# Replacements in a nanobody against a Pseudomonas chemotaxis protein

The target was a chemotaxis protein from Pseudomonas, or possibly one domain of it.

Target sequence: MTQKEQQLTELLTLTSRSITHMTAAMTALSFDLLRSNDPGVRSAGTRMISRLEAVSKELDQQWALISELTGVPEPTRADAVEEVQLHSAS

Starting nanobody, numbered sequentially along its chain: EVQLVESGGGLVQAGGSLRLSCAASGFTSDRKVMTWYRQAPGKEREWVAAIFTENLAVYADSVKGRFTISRDNSKNTVYLQMNSLKPEDTAVYYCNVLEFISETDYDQYWGQGTQVTVSS

Predicted complex (target, then binder):
Amino acid sequence: MTQKEQQLTELLTLTSRSITHMTAAMTALSFDLLRSNDPGVRSAGTRMISRLEAVSKELDQQWALISELTGVPEPTRADAVEEVQLHSAS
Amino acid sequence: EVQLVESGGGLVQAGGSLRLSCAASGFTSDRKVMTWYRQAPGKEREWVAAIFTENLAVYADSVKGRFTISRDNSKNTVYLQMNSLKPEDTAVYYCNVLEFISETDYDQYWGQGTQVTVSS
Repeated sequence: MTQKEQQLTELLTLTSRSITHMTAAMTALSFDLLRSNDPGVRSAGTRMISRLEAVSKELDQQWALISELTGVPEPTRADAVEEVQLHSAS
Repeated sequence: EVQLVESGGGLVQAGGSLRLSCAASGFTSDRKVMTWYRQAPGKEREWVAAIFTENLAVYADSVKGRFTISRDNSKNTVYLQMNSLKPEDTAVYYCNVLEFISETDYDQYWGQGTQVTVSS
């Protein structure tokens, strides 16, 4: 595997992990919106969850393709890439 | 007709584990999000964990690292593995499904709930 191929593999993996983390963060926020007493805010939450559901299916396809093309096992489990605290102060 | 059947609740000592199950049937779409909620006495119902696909599960801060949501698509069942249980986890746990008809239209279904009691 050439250096360019290795770098492309790393880029794809990091990009997919970043999308997964952002999707998880948006999901948590959306469920907080569902607790609102305002029907409009709850509706925004459910619309976001619907879009995130579609993203989750695309993420499954992305990880399957990365694994097939690179031979790297799918490193992401739903419970493994769940929102992780990056800093204790936040 | 959509049906959600929870099981696995019970009484457990602090530090113990329980595994909840939610068997789902009757859905017409694979566009759904399966979620566990809980409601402690005198408190509002709160979400605990949601699973979209095997690659995307999301947890409330209070349960991260202790609870794991998973699904078995062949059985149309969602699980909640609850480890390191604390008395504050005592609640009725509900299975919930959002089934999306479109971006703005959805149906929501609730199970009857299963009691989890964690003694100190």

All structures and changes in binding described here came from a computational model judging predicted interfaces, and none was measured.

## R31→K

The first variant, R31→K in CDR1, left the modelled interaction about as strong as before. Arginine had formed a salt bridge with target E53 and hydrogen-bonded to the side chain and backbone of target S50. Lysine lost the hydrogen bonds but kept the salt bridge and lay against E53, while binder F100 gained contact with target T46. The bonds to S50 thus seemed dispensable. The starting sequence remained the working design.

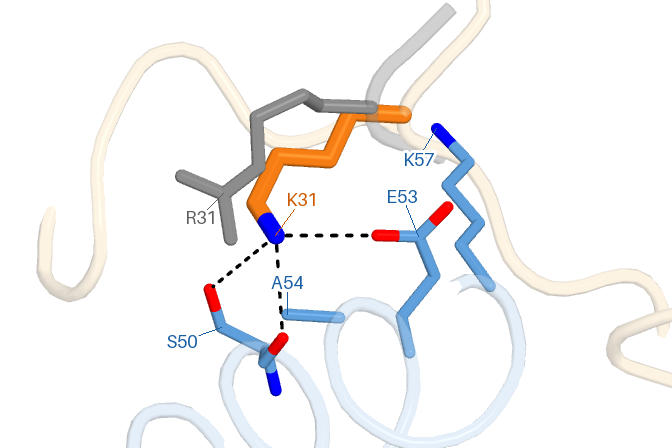
R31→K, with the old side chain in gray, the new one in orange, and target S50, E53, A54 and K57 in blue. The close-ups each come from a single predicted structure, whose polar contacts are dashed; the text follows the consensus of the predictions, so the two can differ.

## Y59→F

Y59→F in CDR2 was expected neither to help nor to hurt, and was not kept. Neither ring made lasting contact with the target, so the tyrosine hydroxyl had probably contributed little. Elsewhere, binder T68 came to rest against target V81.

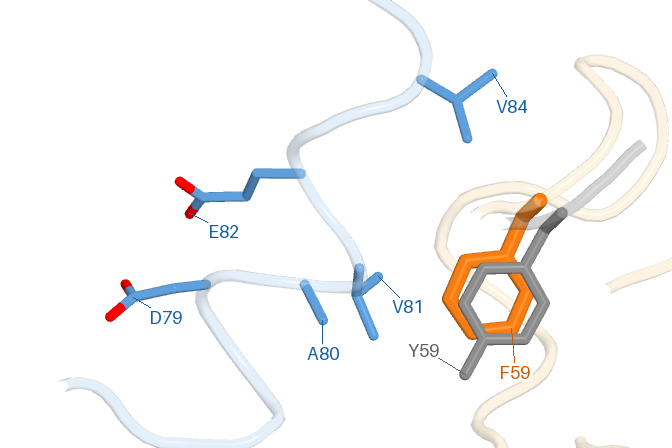
Y59→F, shown with target D79, A80, V81, E82 and V84.

## N55→S

With N55→S in CDR2, predicted binding was essentially unchanged. Asparagine had hydrogen-bonded to target D60 and leaned on target W63. The shorter serine let go of W63 but sat against D60, bonding to it through both side chain and backbone. The exchange appeared even, and N55 stayed.

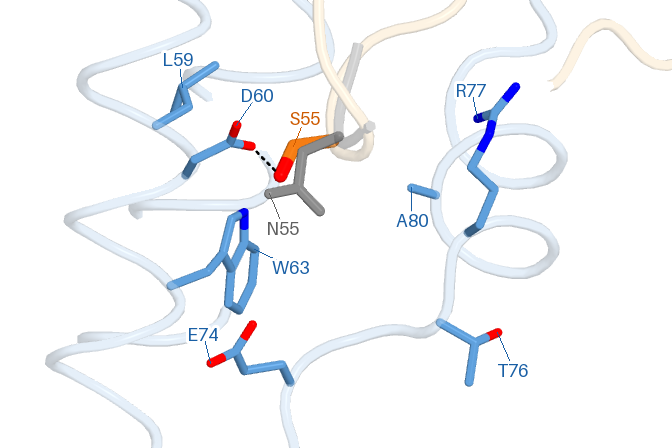
N55→S among target residues including L59, D60 and W63.

## R31→F

The modelled interaction got weaker with R31→F, so arginine was retained. Phenylalanine lay against target S50 and E53, but its uncharged ring could supply neither the hydrogen bonds nor the salt bridge. Its CDR1 neighbours suffered too: D30 lost its links to target K57, and V33 parted from target E53. Since lysine had been tolerated, the missing positive charge was a plausible cause.

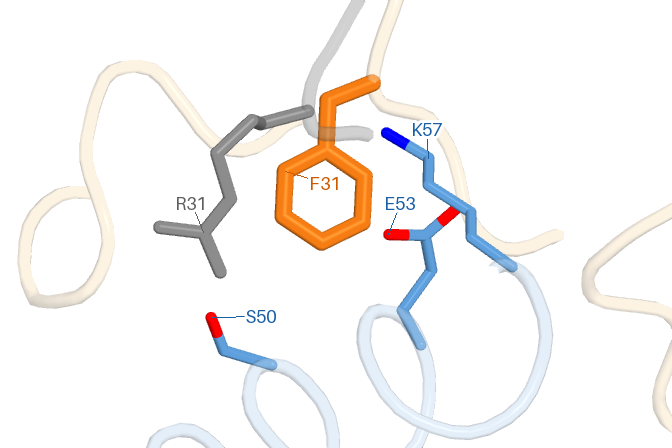
R31→F beside target S50, E53 and K57.

## E103→D

Shortening an acidic CDR3 side chain with E103→D made little difference to predicted binding. Glutamate had rested against target R51 in a salt bridge, whereas aspartate hydrogen-bonded to target S50. Either the new bond compensated or the bridge had been worth little, as is common for charge pairs exposed to water. The working design kept E103.

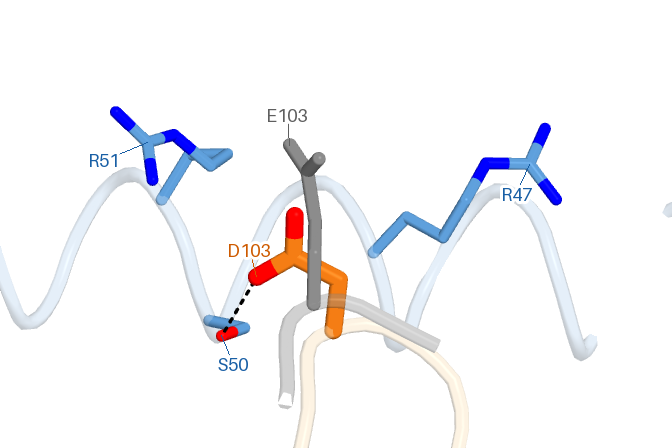
E103→D with target R47, S50 and R51.

## T53→L

T53→L in CDR2 had no clear effect on the modelled interaction and was set aside. Threonine had touched target S56, K57 and D60, hydrogen-bonding to the last. Leucine, which has no hydroxyl, kept only the packing against K57 and D60. Binder L56 also lost contact with target S56, while binder R31 settled against target E53. The threonine's hydrogen bond was apparently not essential.

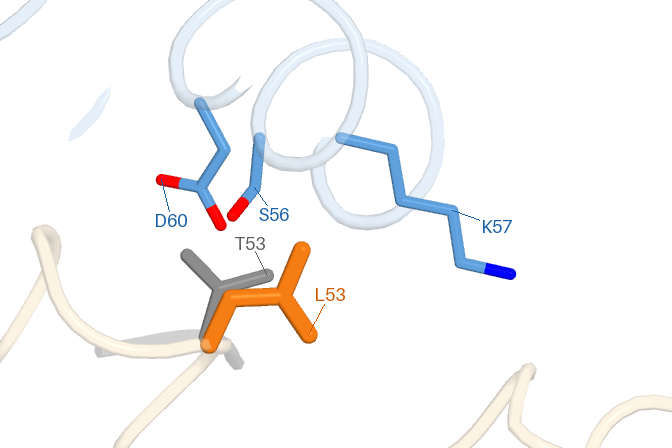
T53→L next to target S56, K57 and D60.

## Y106→A

Predicted binding held steady when Y106→A removed an aromatic ring from CDR3. Tyrosine had rested on target T46, which alanine only grazed, and binder F100 picked up contact with target E53. That so much side chain could go suggested a minor role for this position. The replacement was not carried forward.

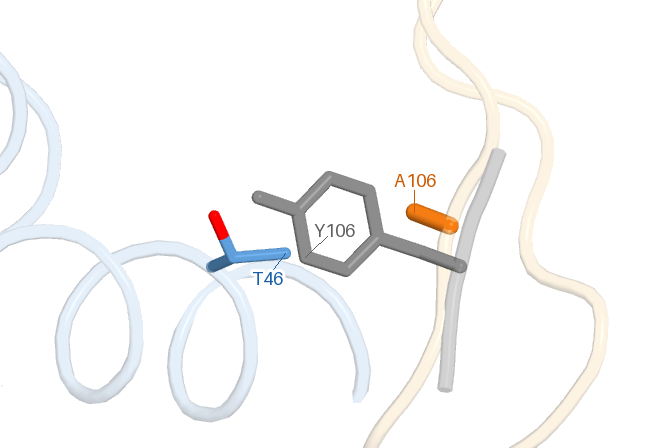
Y106→A and target T46.

## Y106→L

Y106→L was expected to bind much like the working design, which kept its tyrosine. Leucine preserved the contact with target T46, so an aromatic ring was not needed to reach it. In CDR1, R31 gained packing against target E53 and D30 lost its salt bridge to target K57, with no evident net effect.

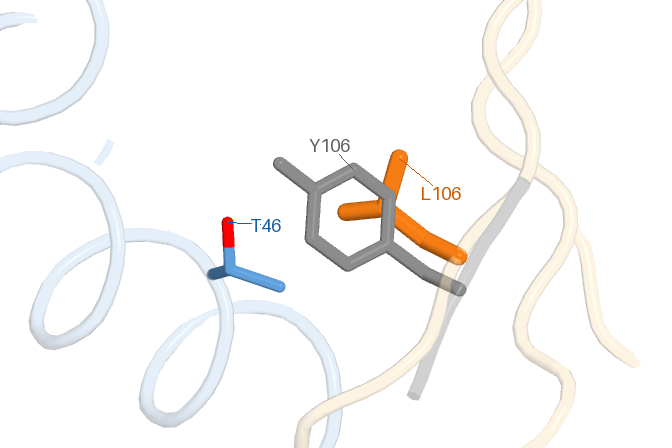
Y106→L beside target T46.

## T104→N

The CDR3 replacement T104→N neither strengthened nor weakened the modelled interaction appreciably. Threonine and asparagine are both small and polar, and each lay against target R47, so they seemed to do the same job. T104 was left in place.

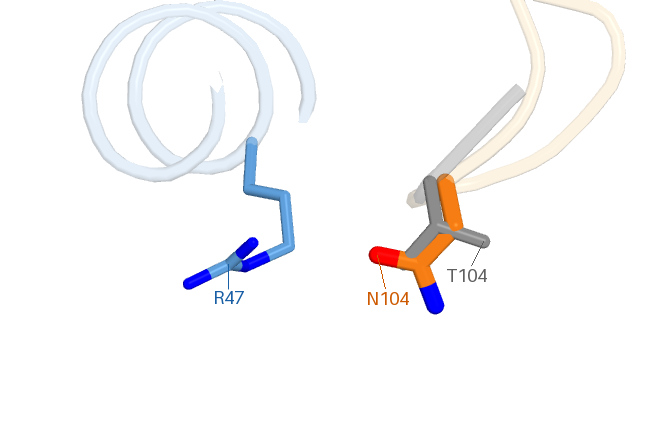
T104→N with target R47.

## V58→A

V58→A in CDR2 was expected to help, and this variant became the working design. Valine had sat against A24, T27 and A28 on a target helix. Alanine kept A24 and T27 but no longer reached A28, and binder R31 gained packing against target E53.

The contacts alone did not explain the gain, since the same R31 packing had appeared in neutral variants. One possibility was that branched valine crowded the helix, while a lone methyl group fitted more comfortably.

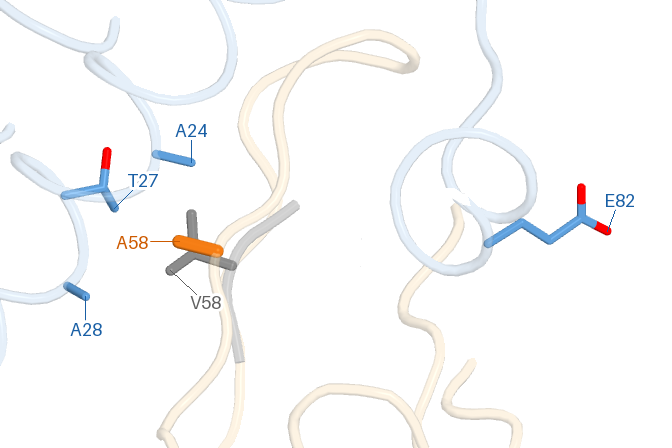
V58→A with target A24, T27, A28 and E82.

## D30→T

Made on the design carrying A58, D30→T in CDR1 left predicted binding about the same. In that design, D30 had hydrogen-bonded through its backbone to target K57, while threonine had no persistent partner. The link appeared to count for little, and the replacement was not adopted.

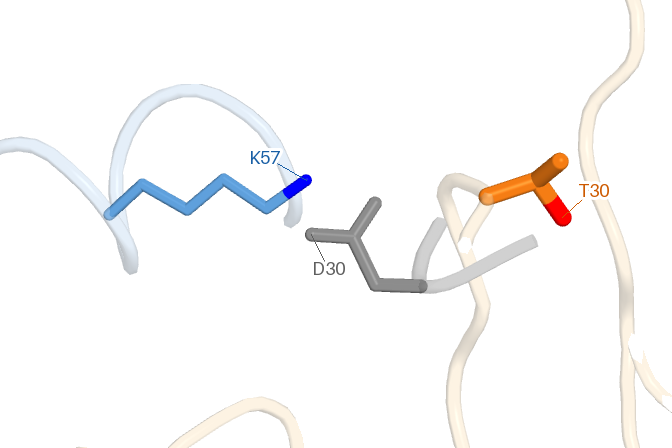
D30→T, shown with target K57.

## L56→W

L56→W in CDR2 weakened the modelled interaction, so leucine stayed. It had fitted against target T23, A24 and S56, spanning two helical stretches. Tryptophan still touched target S56 but traded T23 and A24 for T20 and L59. Binder T35 also lost target F31, and binder N55 lost target W63. The indole was probably too bulky for the leucine's place and disturbed the packing elsewhere.

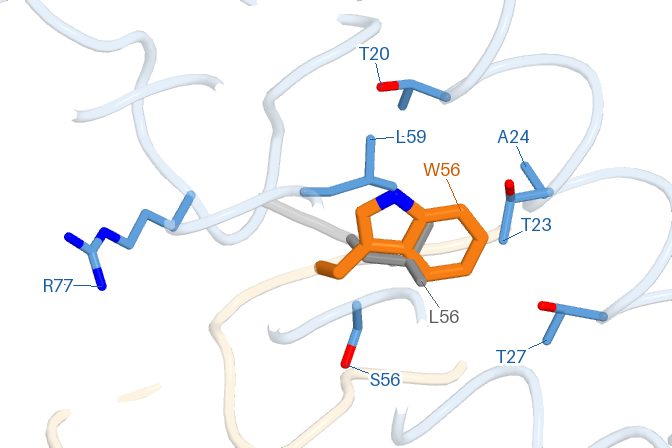
L56→W among target residues including T20, T23, A24, S56 and L59.

## F100→L

Little change in binding was predicted for F100→L in CDR3. Phenylalanine had covered target I49 and S50, whereas leucine lay against target E53. Binder L98 moved from target I49 to F31, binder V33 lost target E53, and binder E54 came near the like charge of target E74. The interface seemed able to rearrange around a smaller hydrophobic residue, but without benefit, and F100 remained.

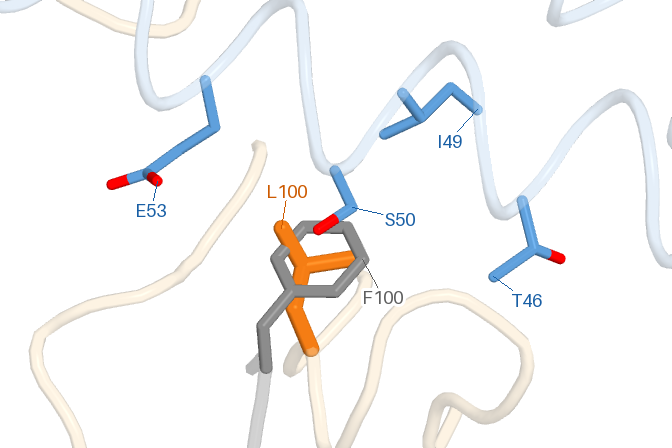
F100→L with target T46, I49, S50 and E53.

## E54→S

With E54→S in CDR2, the modelled interaction got stronger, and S54 joined A58 in the working design. Glutamate had only brushed target R77. Serine hydrogen-bonded to target S56 and nestled against S56 and D60. The nanobody also shifted on the target: binder T53 lost its contact with S56 and its hydrogen bond to D60, and binder V33 left target E53.

A small, neutral hydroxyl plausibly suited the space beside acidic D60 better than a long, negatively charged side chain. Because the whole binder moved, the new hydrogen bond may have been only part of the reason.

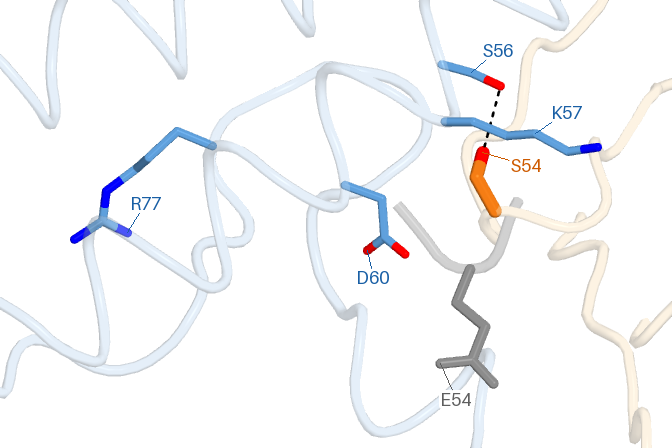
E54→S with target S56, K57, D60 and R77.

## R31→K alongside S54 and A58

Repeated on the updated working design, R31→K was again expected to make no real difference and was not kept. This time the binder changed position, and lysine merely skimmed target E53 and K57, giving up arginine's salt bridge to E53 and hydrogen bonds to target S50. A firm salt bridge was therefore apparently not required. The earlier cost of phenylalanine may have reflected its rigid, nonpolar ring as much as any lost bond.

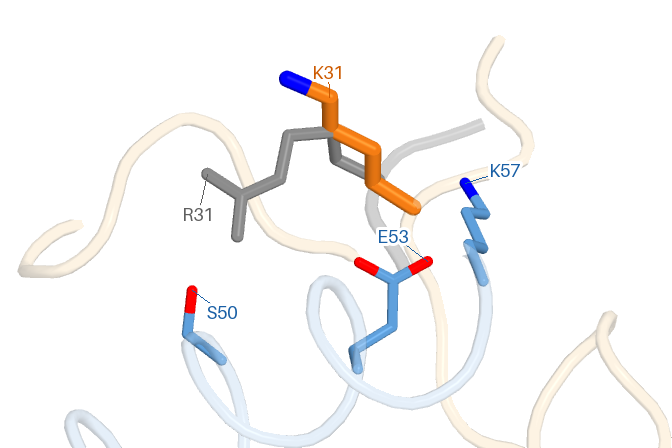
R31→K near target S50, E53 and K57.

## F100→Q

F100→Q was expected to hurt a great deal, and phenylalanine was retained. Its ring had lain on target I49 and S50, but glutamine found no stable contact. The binder took up a different position, with framework Y37 packing and hydrogen-bonding at target F31 and framework E44 pairing with target R35. Meanwhile, binder D30 lost its links to target K57, and binder R31 lost a hydrogen bond to target S50.

As leucine had been tolerated, hydrophobic character probably mattered more here than the ring itself. The new framework contacts did not make up for the losses.

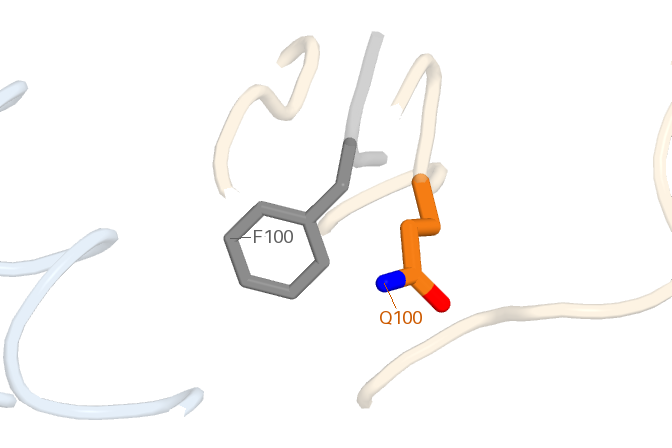
F100→Q, with the old binder laid onto the new pose and no target residue near enough to draw.

## Y106→F

The modelled interaction was about as strong with Y106→F as without it, so tyrosine stayed. Although the binder shifted, the ring still met target T46. Together with the alanine and leucine variants, this suggested that neither the hydroxyl nor the ring was important.

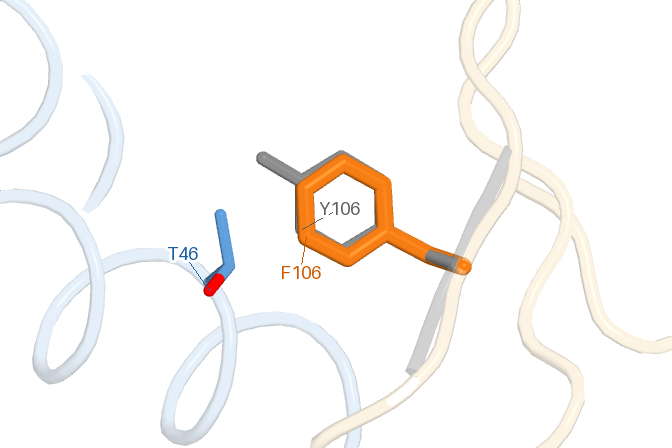
Y106→F next to target T46.

## F52→W

F52→W in CDR2 made the modelled interaction much weaker and was discarded. Phenylalanine had been seated among target T27, I49, L52, E53 and S56. Tryptophan held on to T27, L52 and E53 but lost I49 and S56. The binder moved, its L98 meeting target I49 and its D30 losing both the hydrogen bond and the salt bridge to target K57. The site seemed to fit a phenyl ring closely, with little room for a larger one.

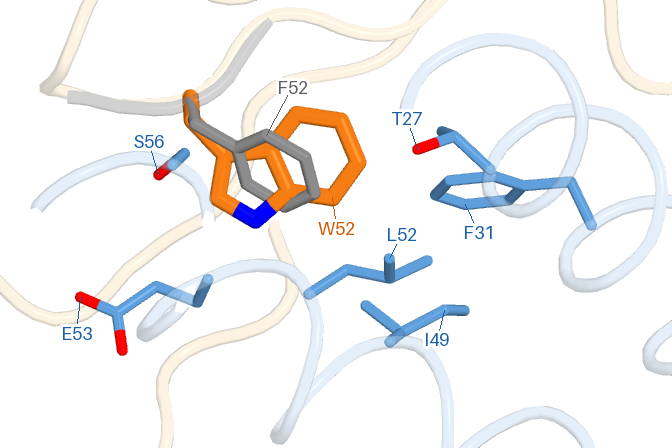
F52→W among target T27, F31, I49, L52, E53 and S56.

## The final design: E54→S + V58→A

The best design overall carried E54→S + V58→A, both in CDR2. Its modelled interaction was much stronger than that of the starting nanobody, and its interface was predicted with moderate confidence.

Final sequence: EVQLVESGGGLVQAGGSLRLSCAASGFTSDRKVMTWYRQAPGKEREWVAAIFTSNLAAYADSVKGRFTISRDNSKNTVYLQMNSLKPEDTAVYYCNVLEFISETDYDQYWGQGTQVTVSS

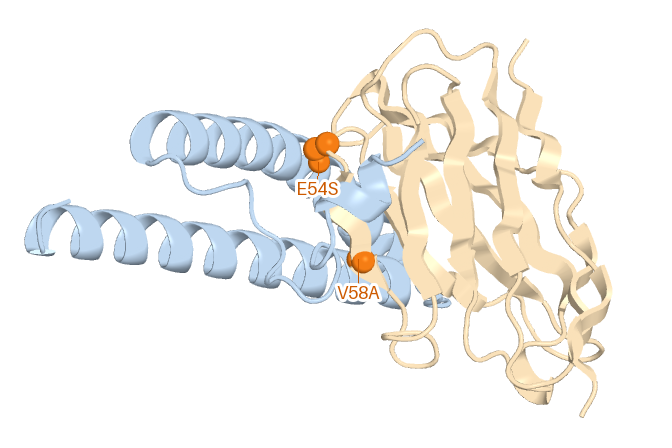
The whole final complex, with the target in pale blue, the binder in pale orange, and the side chains from E54→S + V58→A as orange spheres.

## What the predictions favored

The predictions favored hydrophobic side chains of well-matched size against the target's helices. Binder F52 sat among target T27, I49 and L52, binder L56 against target T23, A24 and S56, and binder F100 on target I49 and S50, although leucine was an acceptable substitute for F100. Binder V33, T35, W47 and A50 gathered around target F31, but their importance was not tested.

Both gains came from smaller residues in CDR2: alanine at 58, facing target A24 and T27, and serine at 54, beside target S56 and D60. At binder position 31, near target E53, a flexible, positively charged side chain was preferred to an aromatic one. Binder positions 30, 53, 55, 59, 103, 104 and 106 accepted the replacements tried without improving.

The choices to avoid, according to the predictions, were tryptophan at binder position 52 or 56, phenylalanine at 31, and polar glutamine at 100, with the heaviest costs at 52 and 100.